A binder for this site has to satisfy several kinds of chemistry at once: greasy side chains on a helix, the backbone hydrogen-bonding groups of a strand, and loops carrying serine and proline. The target is a putative restriction endonuclease domain-containing protein from Streptomycetaceae, and the binder is a 63-residue miniprotein. All structures and binding effects here are model predictions, not experimental findings.

Target sequence: MLSGALQETAPMNPEHFALLDEARRSLPDGFKVEISGDTIVMMVSPSGIHQRNLLLVRRQFDRYAPADLLPSENTDLVSPNVGKSRNPDLTYLPSEALETSANQVPSELAAVAVELVSPSNPENDWVGKVRDYPLMGIPLYLLVDARQKTVTLFSRPDGTRYHRREDVEFGETLRVPEPFDFDLVTSDLLPY

Starting binder: MSFEEFFEENSEFFREAFEAFEKLYDILSRKFGEELEQEVLGDEDEVTFRIRFSEEFMEKLRE

In silico complex, binder last:
Amino acid sequence: MLSGALQETAPMNPEHFALLDEARRSLPDGFKVEISGDTIVMMVSPSGIHQRNLLLVRRQFDRYAPADLLPSENTDLVSPNVGKSRNPDLTYLPSEALETSANQVPSELAAVAVELVSPSNPENDWVGKVRDYPLMGIPLYLLVDARQKTVTLFSRPDGTRYHRREDVEFGETLRVPEPFDFDLVTSDLLPY
Amino acid sequence: MSFEEFFEENSEFFREAFEAFEKLYDILSRKFGEELEQEVLGDEDEVTFRIRFSEEFMEKLRE
């Protein structure tokens, strides 16, 4: 029963991951490129809708985040052992992880990954990242879907998958656990 | 606004993104050649560029 899910996430050859990572770094700044096994994804949007929802979520997290966790909206969270590199819309990292000139941080240092669902590739957020983030050691995954008007929190990972999922509709509140420990308000989020 | 209208109104931005994606694909294709598949997907206010190794190639790597 384990084989199906684990086979879909099997590590890439380290030399191939390194080549993909090198190719990604040759691109101009401002383009986020993610790697998951056999797939490389670059998503781009010039619109402000994404940015506004991100701001509304970040303001709340900032009020309750412990002093030693700082937000980042552009950090590559890397897990070479499983062949994955993701750049969530928002994450919180120990302050010392952001005291480097490098834009790559070991993924297990992230306290949360927050994603706004990509309308052009929603399975990347709803399937790929739900699979990838627990493998990458990320304890909380918050997913905002402005098309479906839902906010979902995945939590309690065991290194292979999240064991807890909570869903709310826009207008309801969602409890975000430690280390943030607050009720996330969703009433001001903008739908598509 | 439809995606087509949004894309047209932001065409310079998307052209720059397409050029960056082509550069990425060119770098990878030198090593992997015909084993790569590419897609460009658009919806609402976003475009996704995607490169995948073929299923056949991935099966060979697992052996």

Each design is made from, and compared with, the working design, meaning the best so far.

## Design 1

Problem: Binder Phe6 touches target Pro46 and Ser47, Asp43 forms a salt bridge with target Arg147, and Phe49 pairs with target Met42. What happens with glutamine in place of Phe6, lysine in place of Asp43 and tyrosine in place of Phe49?

Solution: Predicted affinity falls. Tyr49 keeps its contacts, but Gln6 disengages and Lys43 puts positive charge near Arg147, both plausible costs.

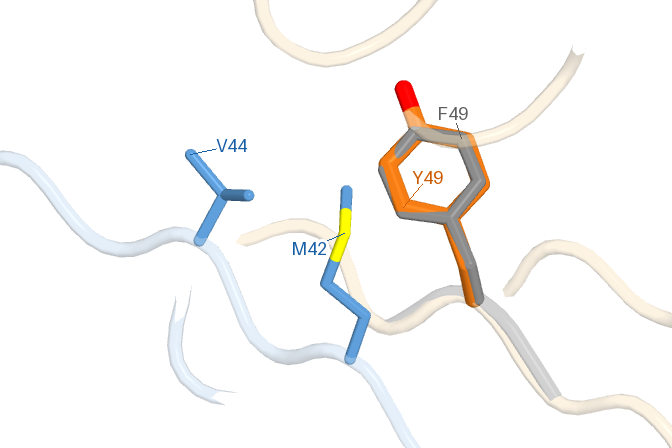
Tyrosine in place of Phe49 beside target Met42 and Val44, with the old side chain gray, the new orange and the target blue. The close-ups each come from a single predicted structure, whose polar contacts are dashed; the text follows the consensus of the predictions, so the two can differ.

## Design 2

Problem: The binder's acidic loop contacts target Arg147 through Asp43, Ser47 and Tyr192 through Asp45, and Ser118 and Ser120 through Glu46. What about serine in place of Asp43, tyrosine in place of Asp45 and aspartate in place of Glu46?

Solution: Predicted affinity rises, making this the working design. Ser43 gives up the salt bridge, but Tyr45 lies against target Pro119 and Tyr192, and Asp46 adds a hydrogen bond to Ser120's backbone. Either gain could be responsible.

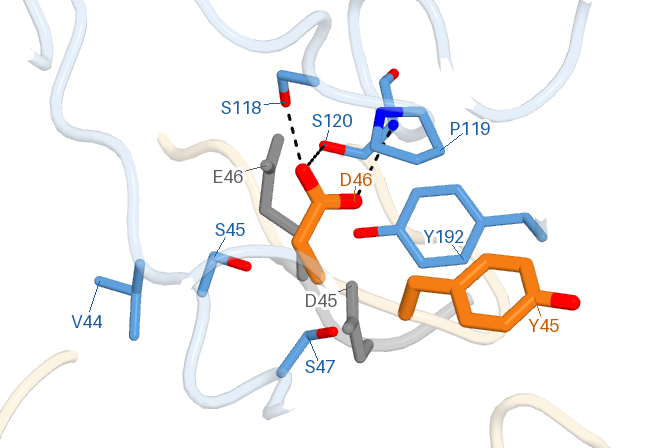
Aspartate in place of Glu46 and tyrosine in place of Asp45, near target Ser118, Pro119, Ser120 and Tyr192.

## Design 3

Problem: Binder Leu24, in the first helix, rests on target Ala23 and Leu27. How does aspartate in place of Leu24 fare?

Solution: Predicted affinity is lower. The binder shifts, leaving Asp24 against target Leu27, Pro28 and Phe31. These nonpolar neighbours probably cannot compensate a carboxylate for losing water.

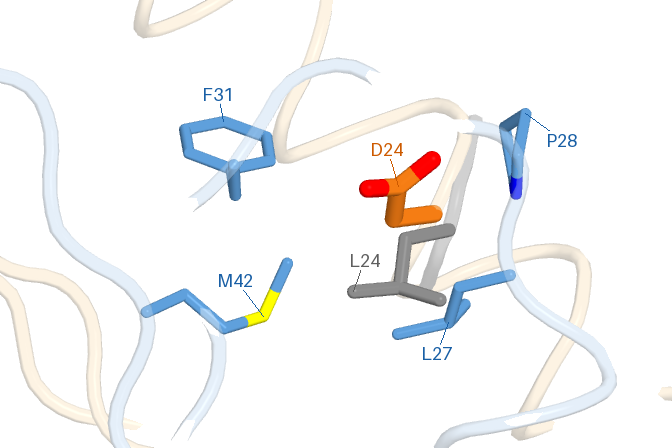
Aspartate in place of Leu24 near target Leu27, Pro28 and Phe31, with the old binder overlaid on the new pose.

## Design 4

Problem: Binder Phe32 and Leu61 both touch target His16. What follows from tyrosine in place of Phe32 and serine in place of Leu61?

Solution: Predicted affinity is essentially unchanged, and the working design stays. Tyr32 hydrogen-bonds to His16 and reaches target Leu19, while Ser61 loses contact, so the effects may cancel.

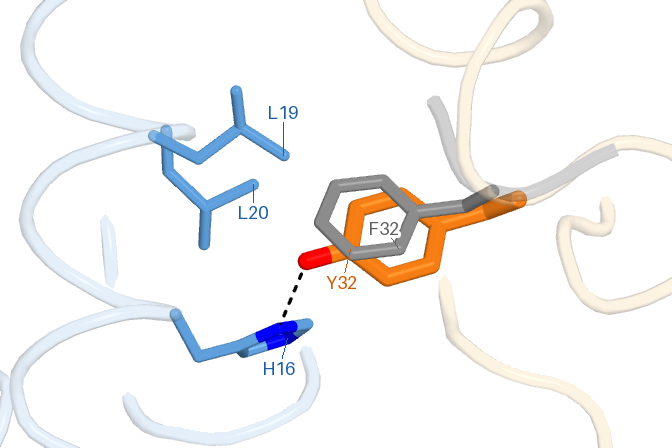
Tyrosine in place of Phe32 beside target His16, Leu19 and Leu20.

## Design 5

Problem: Binder Phe13 covers target Val44, and Asp46 hydrogen-bonds to target Ser118 and Ser120. What do arginine in place of Phe13 and isoleucine in place of Asp46 do?

Solution: Predicted affinity falls. The binder repositions, Arg13 finds no lasting partner, and Ile46 meets target Met43. Lost packing and lost hydrogen bonds may both contribute.

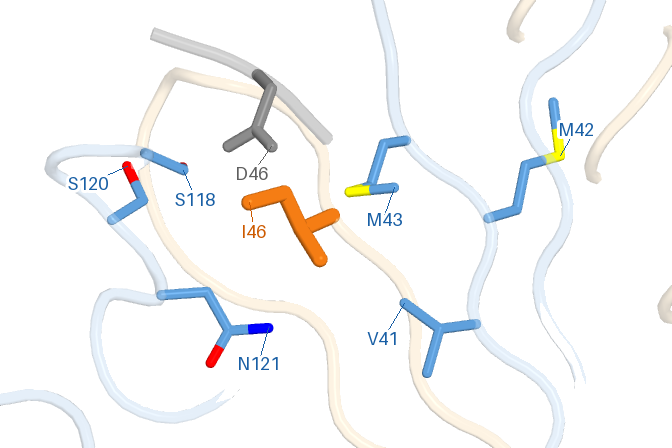
Isoleucine in place of Asp46 near target Met43, Ser118 and Ser120, with the old binder overlaid on the new pose.

## Design 6

Problem: Binder Phe6 touches target Pro46, Ile27 touches target Ala23, and Thr48 hydrogen-bonds to target Ser120. What about three smaller residues: isoleucine in place of Phe6, valine in place of Ile27 and serine in place of Thr48?

Solution: This design's predicted affinity is lower. Val27 and Ser48 keep their partners, but Ile6 leaves Pro46 and binder Phe53 leaves target Leu20, suggesting poorer packing.

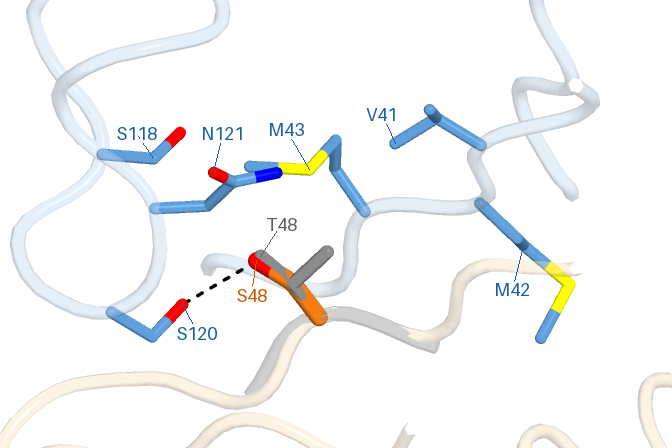
Serine in place of Thr48 near target Met43, Ser120 and Asn121.

## Design 7

Problem: Binder Phe13 meets target Val44, and Arg50 lies across target Thr39 and Val41. What comes of leucine in place of Phe13 and isoleucine in place of Arg50?

Solution: Predicted affinity rises, and both changes carry forward. Leu13 touches Val44 and target Pro46, possibly a snugger nonpolar fit. Ile50 only grazes the target, though its branched shape suits a strand. Neither change is tested alone.

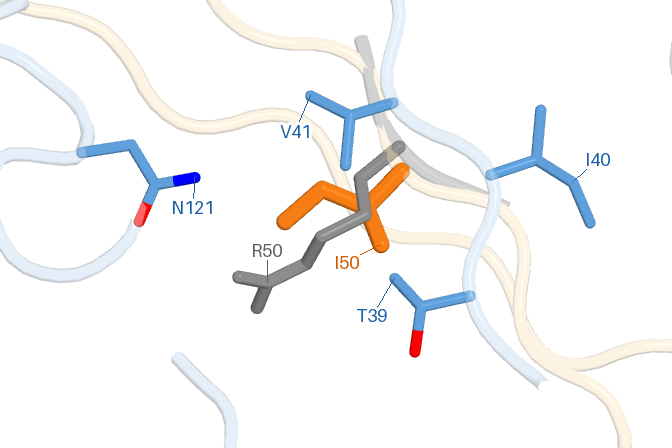
Isoleucine in place of Arg50 near target Thr39, Ile40, Val41 and Asn121.

## Design 8

Problem: In the binder's second strand, Phe49 and Ile51 pair backbone to backbone with target Met42 and Ile40, while Arg52 brushes target Asp38 and Thr39. What happens with glycine in place of Phe49, tyrosine in place of Ile51 and isoleucine in place of Arg52?

Solution: Predicted affinity falls sharply. No reliable binding arrangement emerges, so the cause is uncertain. Glycine may loosen the strand, and tyrosine may crowd it.

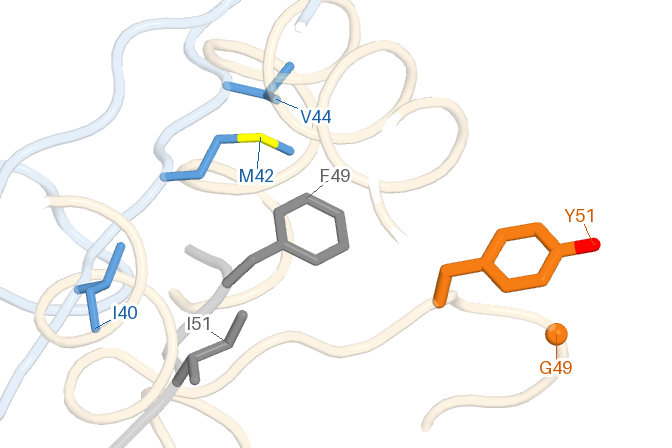
Glycine in place of Phe49 and tyrosine in place of Ile51, overlaid on the earlier pose near target Ile40, Met42 and Val44.

## Design 9

Problem: Binder Gly33 sits in a loop with no lasting target contact. What does aspartate in place of Gly33 do?

Solution: Predicted affinity is higher, so this becomes the working design. Asp33 has no steady partner either, but the binder's second helix gains contacts with target Met12, His16 and Gly37. The effect may be indirect, through loop shape.

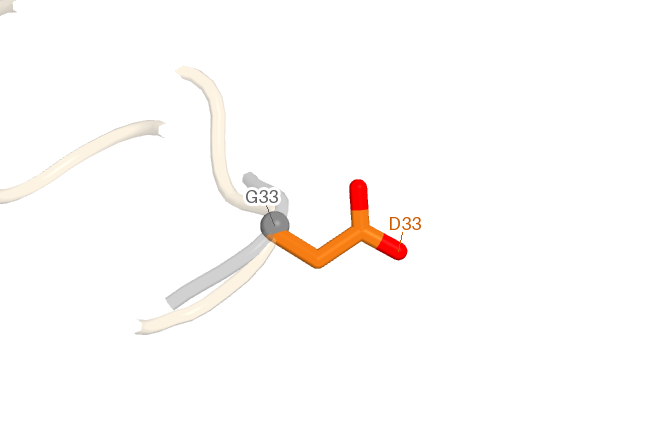
Aspartate in place of Gly33, with no target residue close enough to draw.

## Design 10

Problem: Binder Phe3 has no steady target contact, Leu28 touches target Leu20 and Ala23, and Gly42 skims target Ser120. What about lysine in place of Phe3, valine in place of Leu28 and isoleucine in place of Gly42?

Solution: Predicted affinity rises, and all three join the working design. Val28 retains only Leu20, while Lys3 and Ile42 add no contacts. Binder Ile51 and Phe53 gain packing on target Ile40 and Thr39, perhaps because Ile42 steadies the binder's sheet.

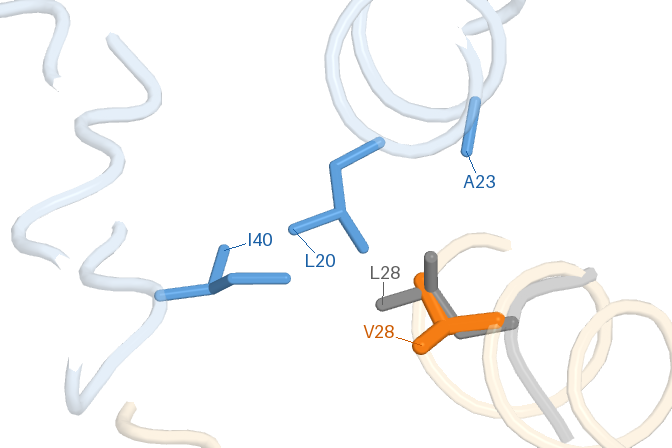
Valine in place of Leu28 beside target Leu20, Ala23 and Ile40.

## Design 11

Problem: Binder Phe53 nestles against target Leu20 and the stretch from Gly37 to Ile40. What is the effect of serine in place of Phe53?

Solution: Predicted affinity is far lower. Ser53 keeps the backbone hydrogen bond to target Asp38 but touches nothing else, and binder Leu24, Ile50 and Ile51 also lose contacts. The ring apparently anchors this region.

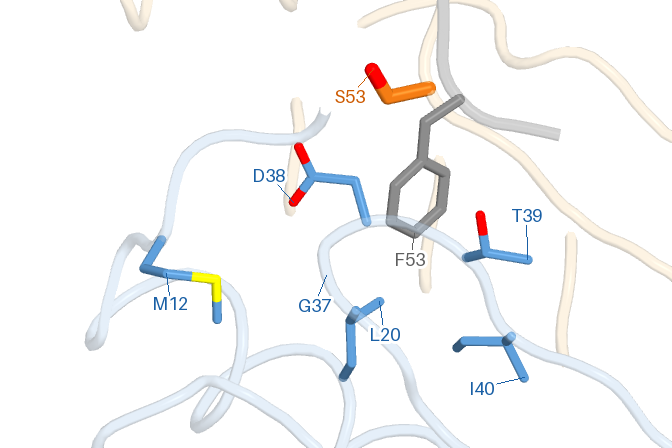
Serine in place of Phe53 near target Leu20, Gly37, Asp38, Thr39 and Ile40.

## Design 12

Problem: Binder Arg30 lacks a steady partner, Lys31 touches target Leu19 and forms a salt bridge with target Glu22, and Ile50 touches target Thr39. How do glutamate in place of Arg30, glutamate in place of Lys31 and lysine in place of Ile50 fare?

Solution: Predicted affinity holds about level, and none is kept. Glu31 loses the bridge, while Lys50 reaches target Val41 and hydrogen-bonds to target Asn121, possibly an even trade.

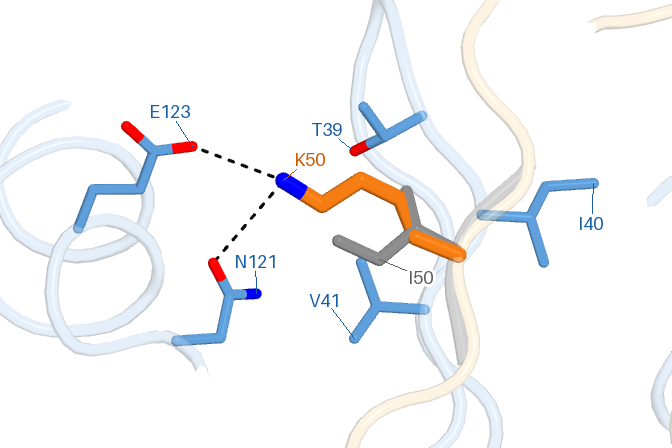
Lysine in place of Ile50 near target Thr39, Val41 and Asn121.

## Design 13

Problem: Binder Arg15 makes no lasting target contact, and Arg52 grazes target Asp38 and Thr39. What happens with lysine in place of Arg15 and tyrosine in place of Arg52?

Solution: Predicted affinity hardly moves, so the working design stands. Lys15 stays unengaged and Tyr52 rests on Thr39, suggesting both positions are peripheral.

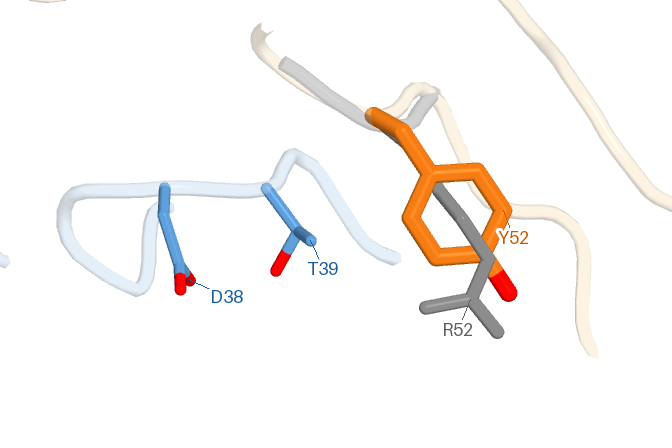
Tyrosine in place of Arg52 beside target Asp38 and Thr39.

## Design 14

Problem: Binder Val47 and Phe49 make backbone hydrogen bonds with target Val44 and Met42. What follows from arginine in place of Val47 and tyrosine in place of Phe49?

Solution: Predicted affinity falls steeply, and the binder cannot be placed reliably. Tyr49 kept its contacts in design 1, so the long, charged Arg47 is the likelier cause.

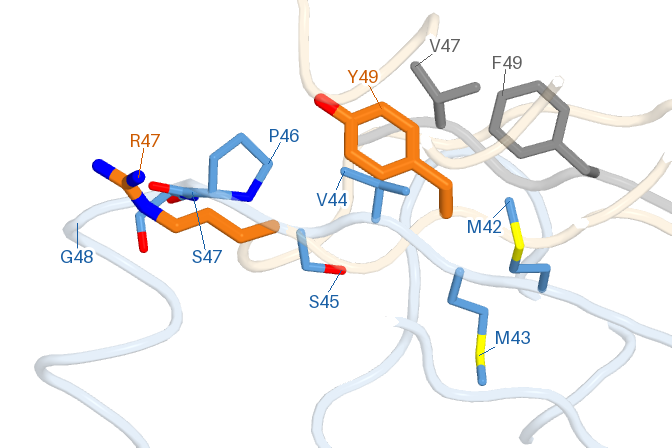
Arginine in place of Val47 and tyrosine in place of Phe49, overlaid on the earlier pose near target Met42, Val44 and Pro46.

## Design 15

Problem: Binder Lys23 touches target Leu27, and Leu24 sits among target Ala23, Arg24, Leu27 and Val33. What about glutamate in place of Lys23 and alanine in place of Leu24?

Solution: Predicted affinity is much lower. Glu23 disengages and Ala24 reaches only Leu27, probably leaving a nonpolar hollow underfilled.

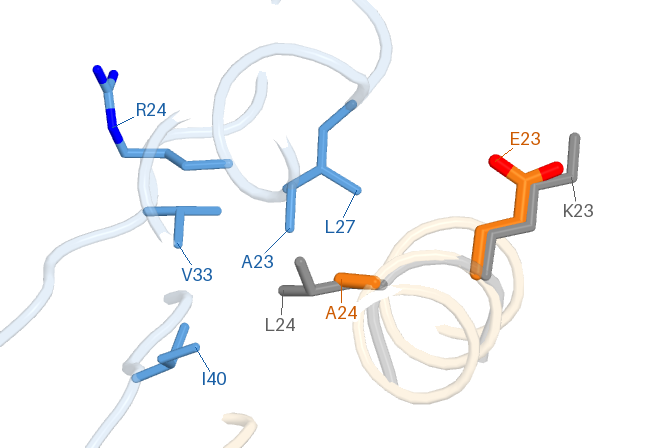
Alanine in place of Leu24 and glutamate in place of Lys23, near target Ala23, Leu27 and Val33.

## Design 16

Problem: Binder Ser43 touches target Pro119 and Ser120, and Asp46 hydrogen-bonds to target Ser118 and Ser120. What do threonine in place of Ser43 and methionine in place of Asp46 do?

Solution: Predicted affinity falls a long way. Thr43 loses contact, and Met46 touches only target Ser45. Like isoleucine earlier, methionine cannot reproduce the carboxylate's hydrogen bonds, a likely cost.

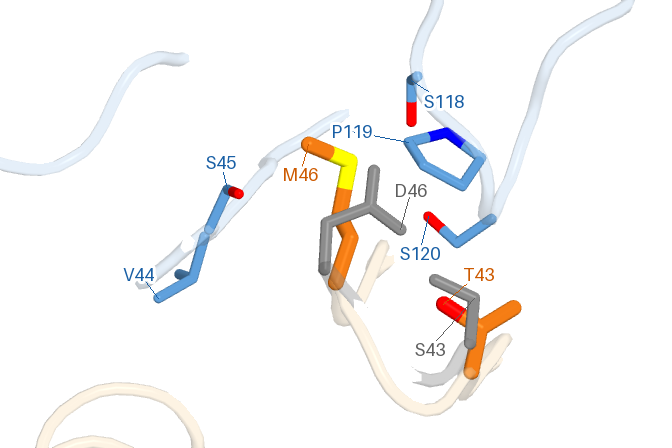
Methionine in place of Asp46 and threonine in place of Ser43, near target Ser45, Ser118, Pro119 and Ser120.

## Design 17

Problem: Binder Phe6 touches target Pro46, Phe21 brushes target Met42, and Leu24 meets target Ala23, Arg24, Leu27 and Val33. What comes of tryptophan in place of Phe6, lysine in place of Phe21 and valine in place of Leu24?

Solution: Predicted affinity is lower. Trp6 and Lys21 keep their partners, while Val24 trades Arg24 and Val33 for target Ile40. Valine may fill the space less well, or losing Phe21 may weaken the binder's core.

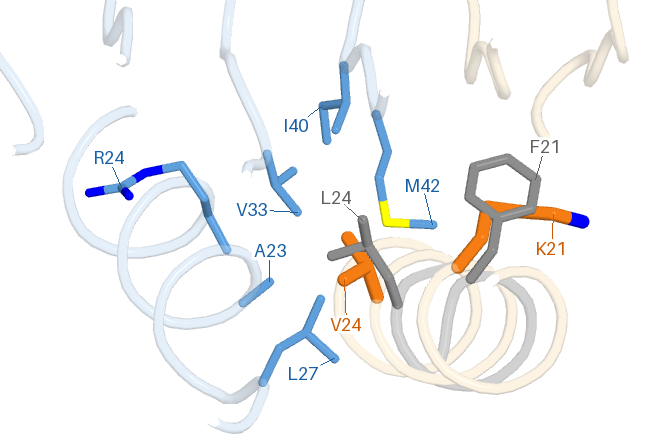
Valine in place of Leu24 and lysine in place of Phe21, near target Ala23, Leu27, Val33, Ile40 and Met42.

## What this target wants

The best overall is design 10, which accumulates the changes of designs 2, 7, 9 and 10 and has far higher predicted affinity than the starting binder.

Final binder: MSKEEFFEENSELFREAFEAFEKLYDIVSRKFDEELEQEVLISEYDVTFIIRFSEEFMEKLRE

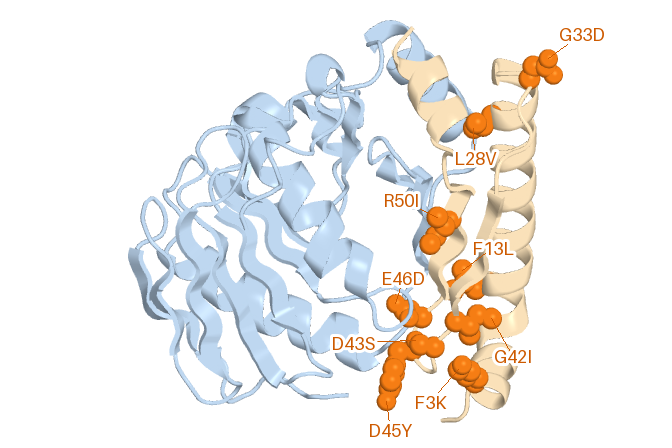
The final complex, with the target pale blue, the binder pale orange and side chains that differ from the start as orange spheres.

The predictions favor a binder strand whose nonpolar Val47, Phe49 and Ile51 pair with target Val44, Met42 and Ile40. They favor bulky hydrophobic anchors, with binder Phe53 against target Leu20 and Ile40, and binder Leu24 against target Ala23, Leu27 and Val33. At the target's Ser118 to Ser120 loop they prefer a short hydrogen-bond acceptor, binder Asp46, with binder Tyr45 on target Pro119 and Tyr192. Binder Phe6 and Leu13 supply nonpolar cover for target Pro46 and Val44, while binder positions 15, 50 and 52 appear tolerant.

The predictions argue against shrinking the anchors, putting charge at binder position 24 or 47, disrupting the paired strand, and making position 46 hydrophobic. Evidence is firmest for positions 24 and 53, where damaging changes are tested alone.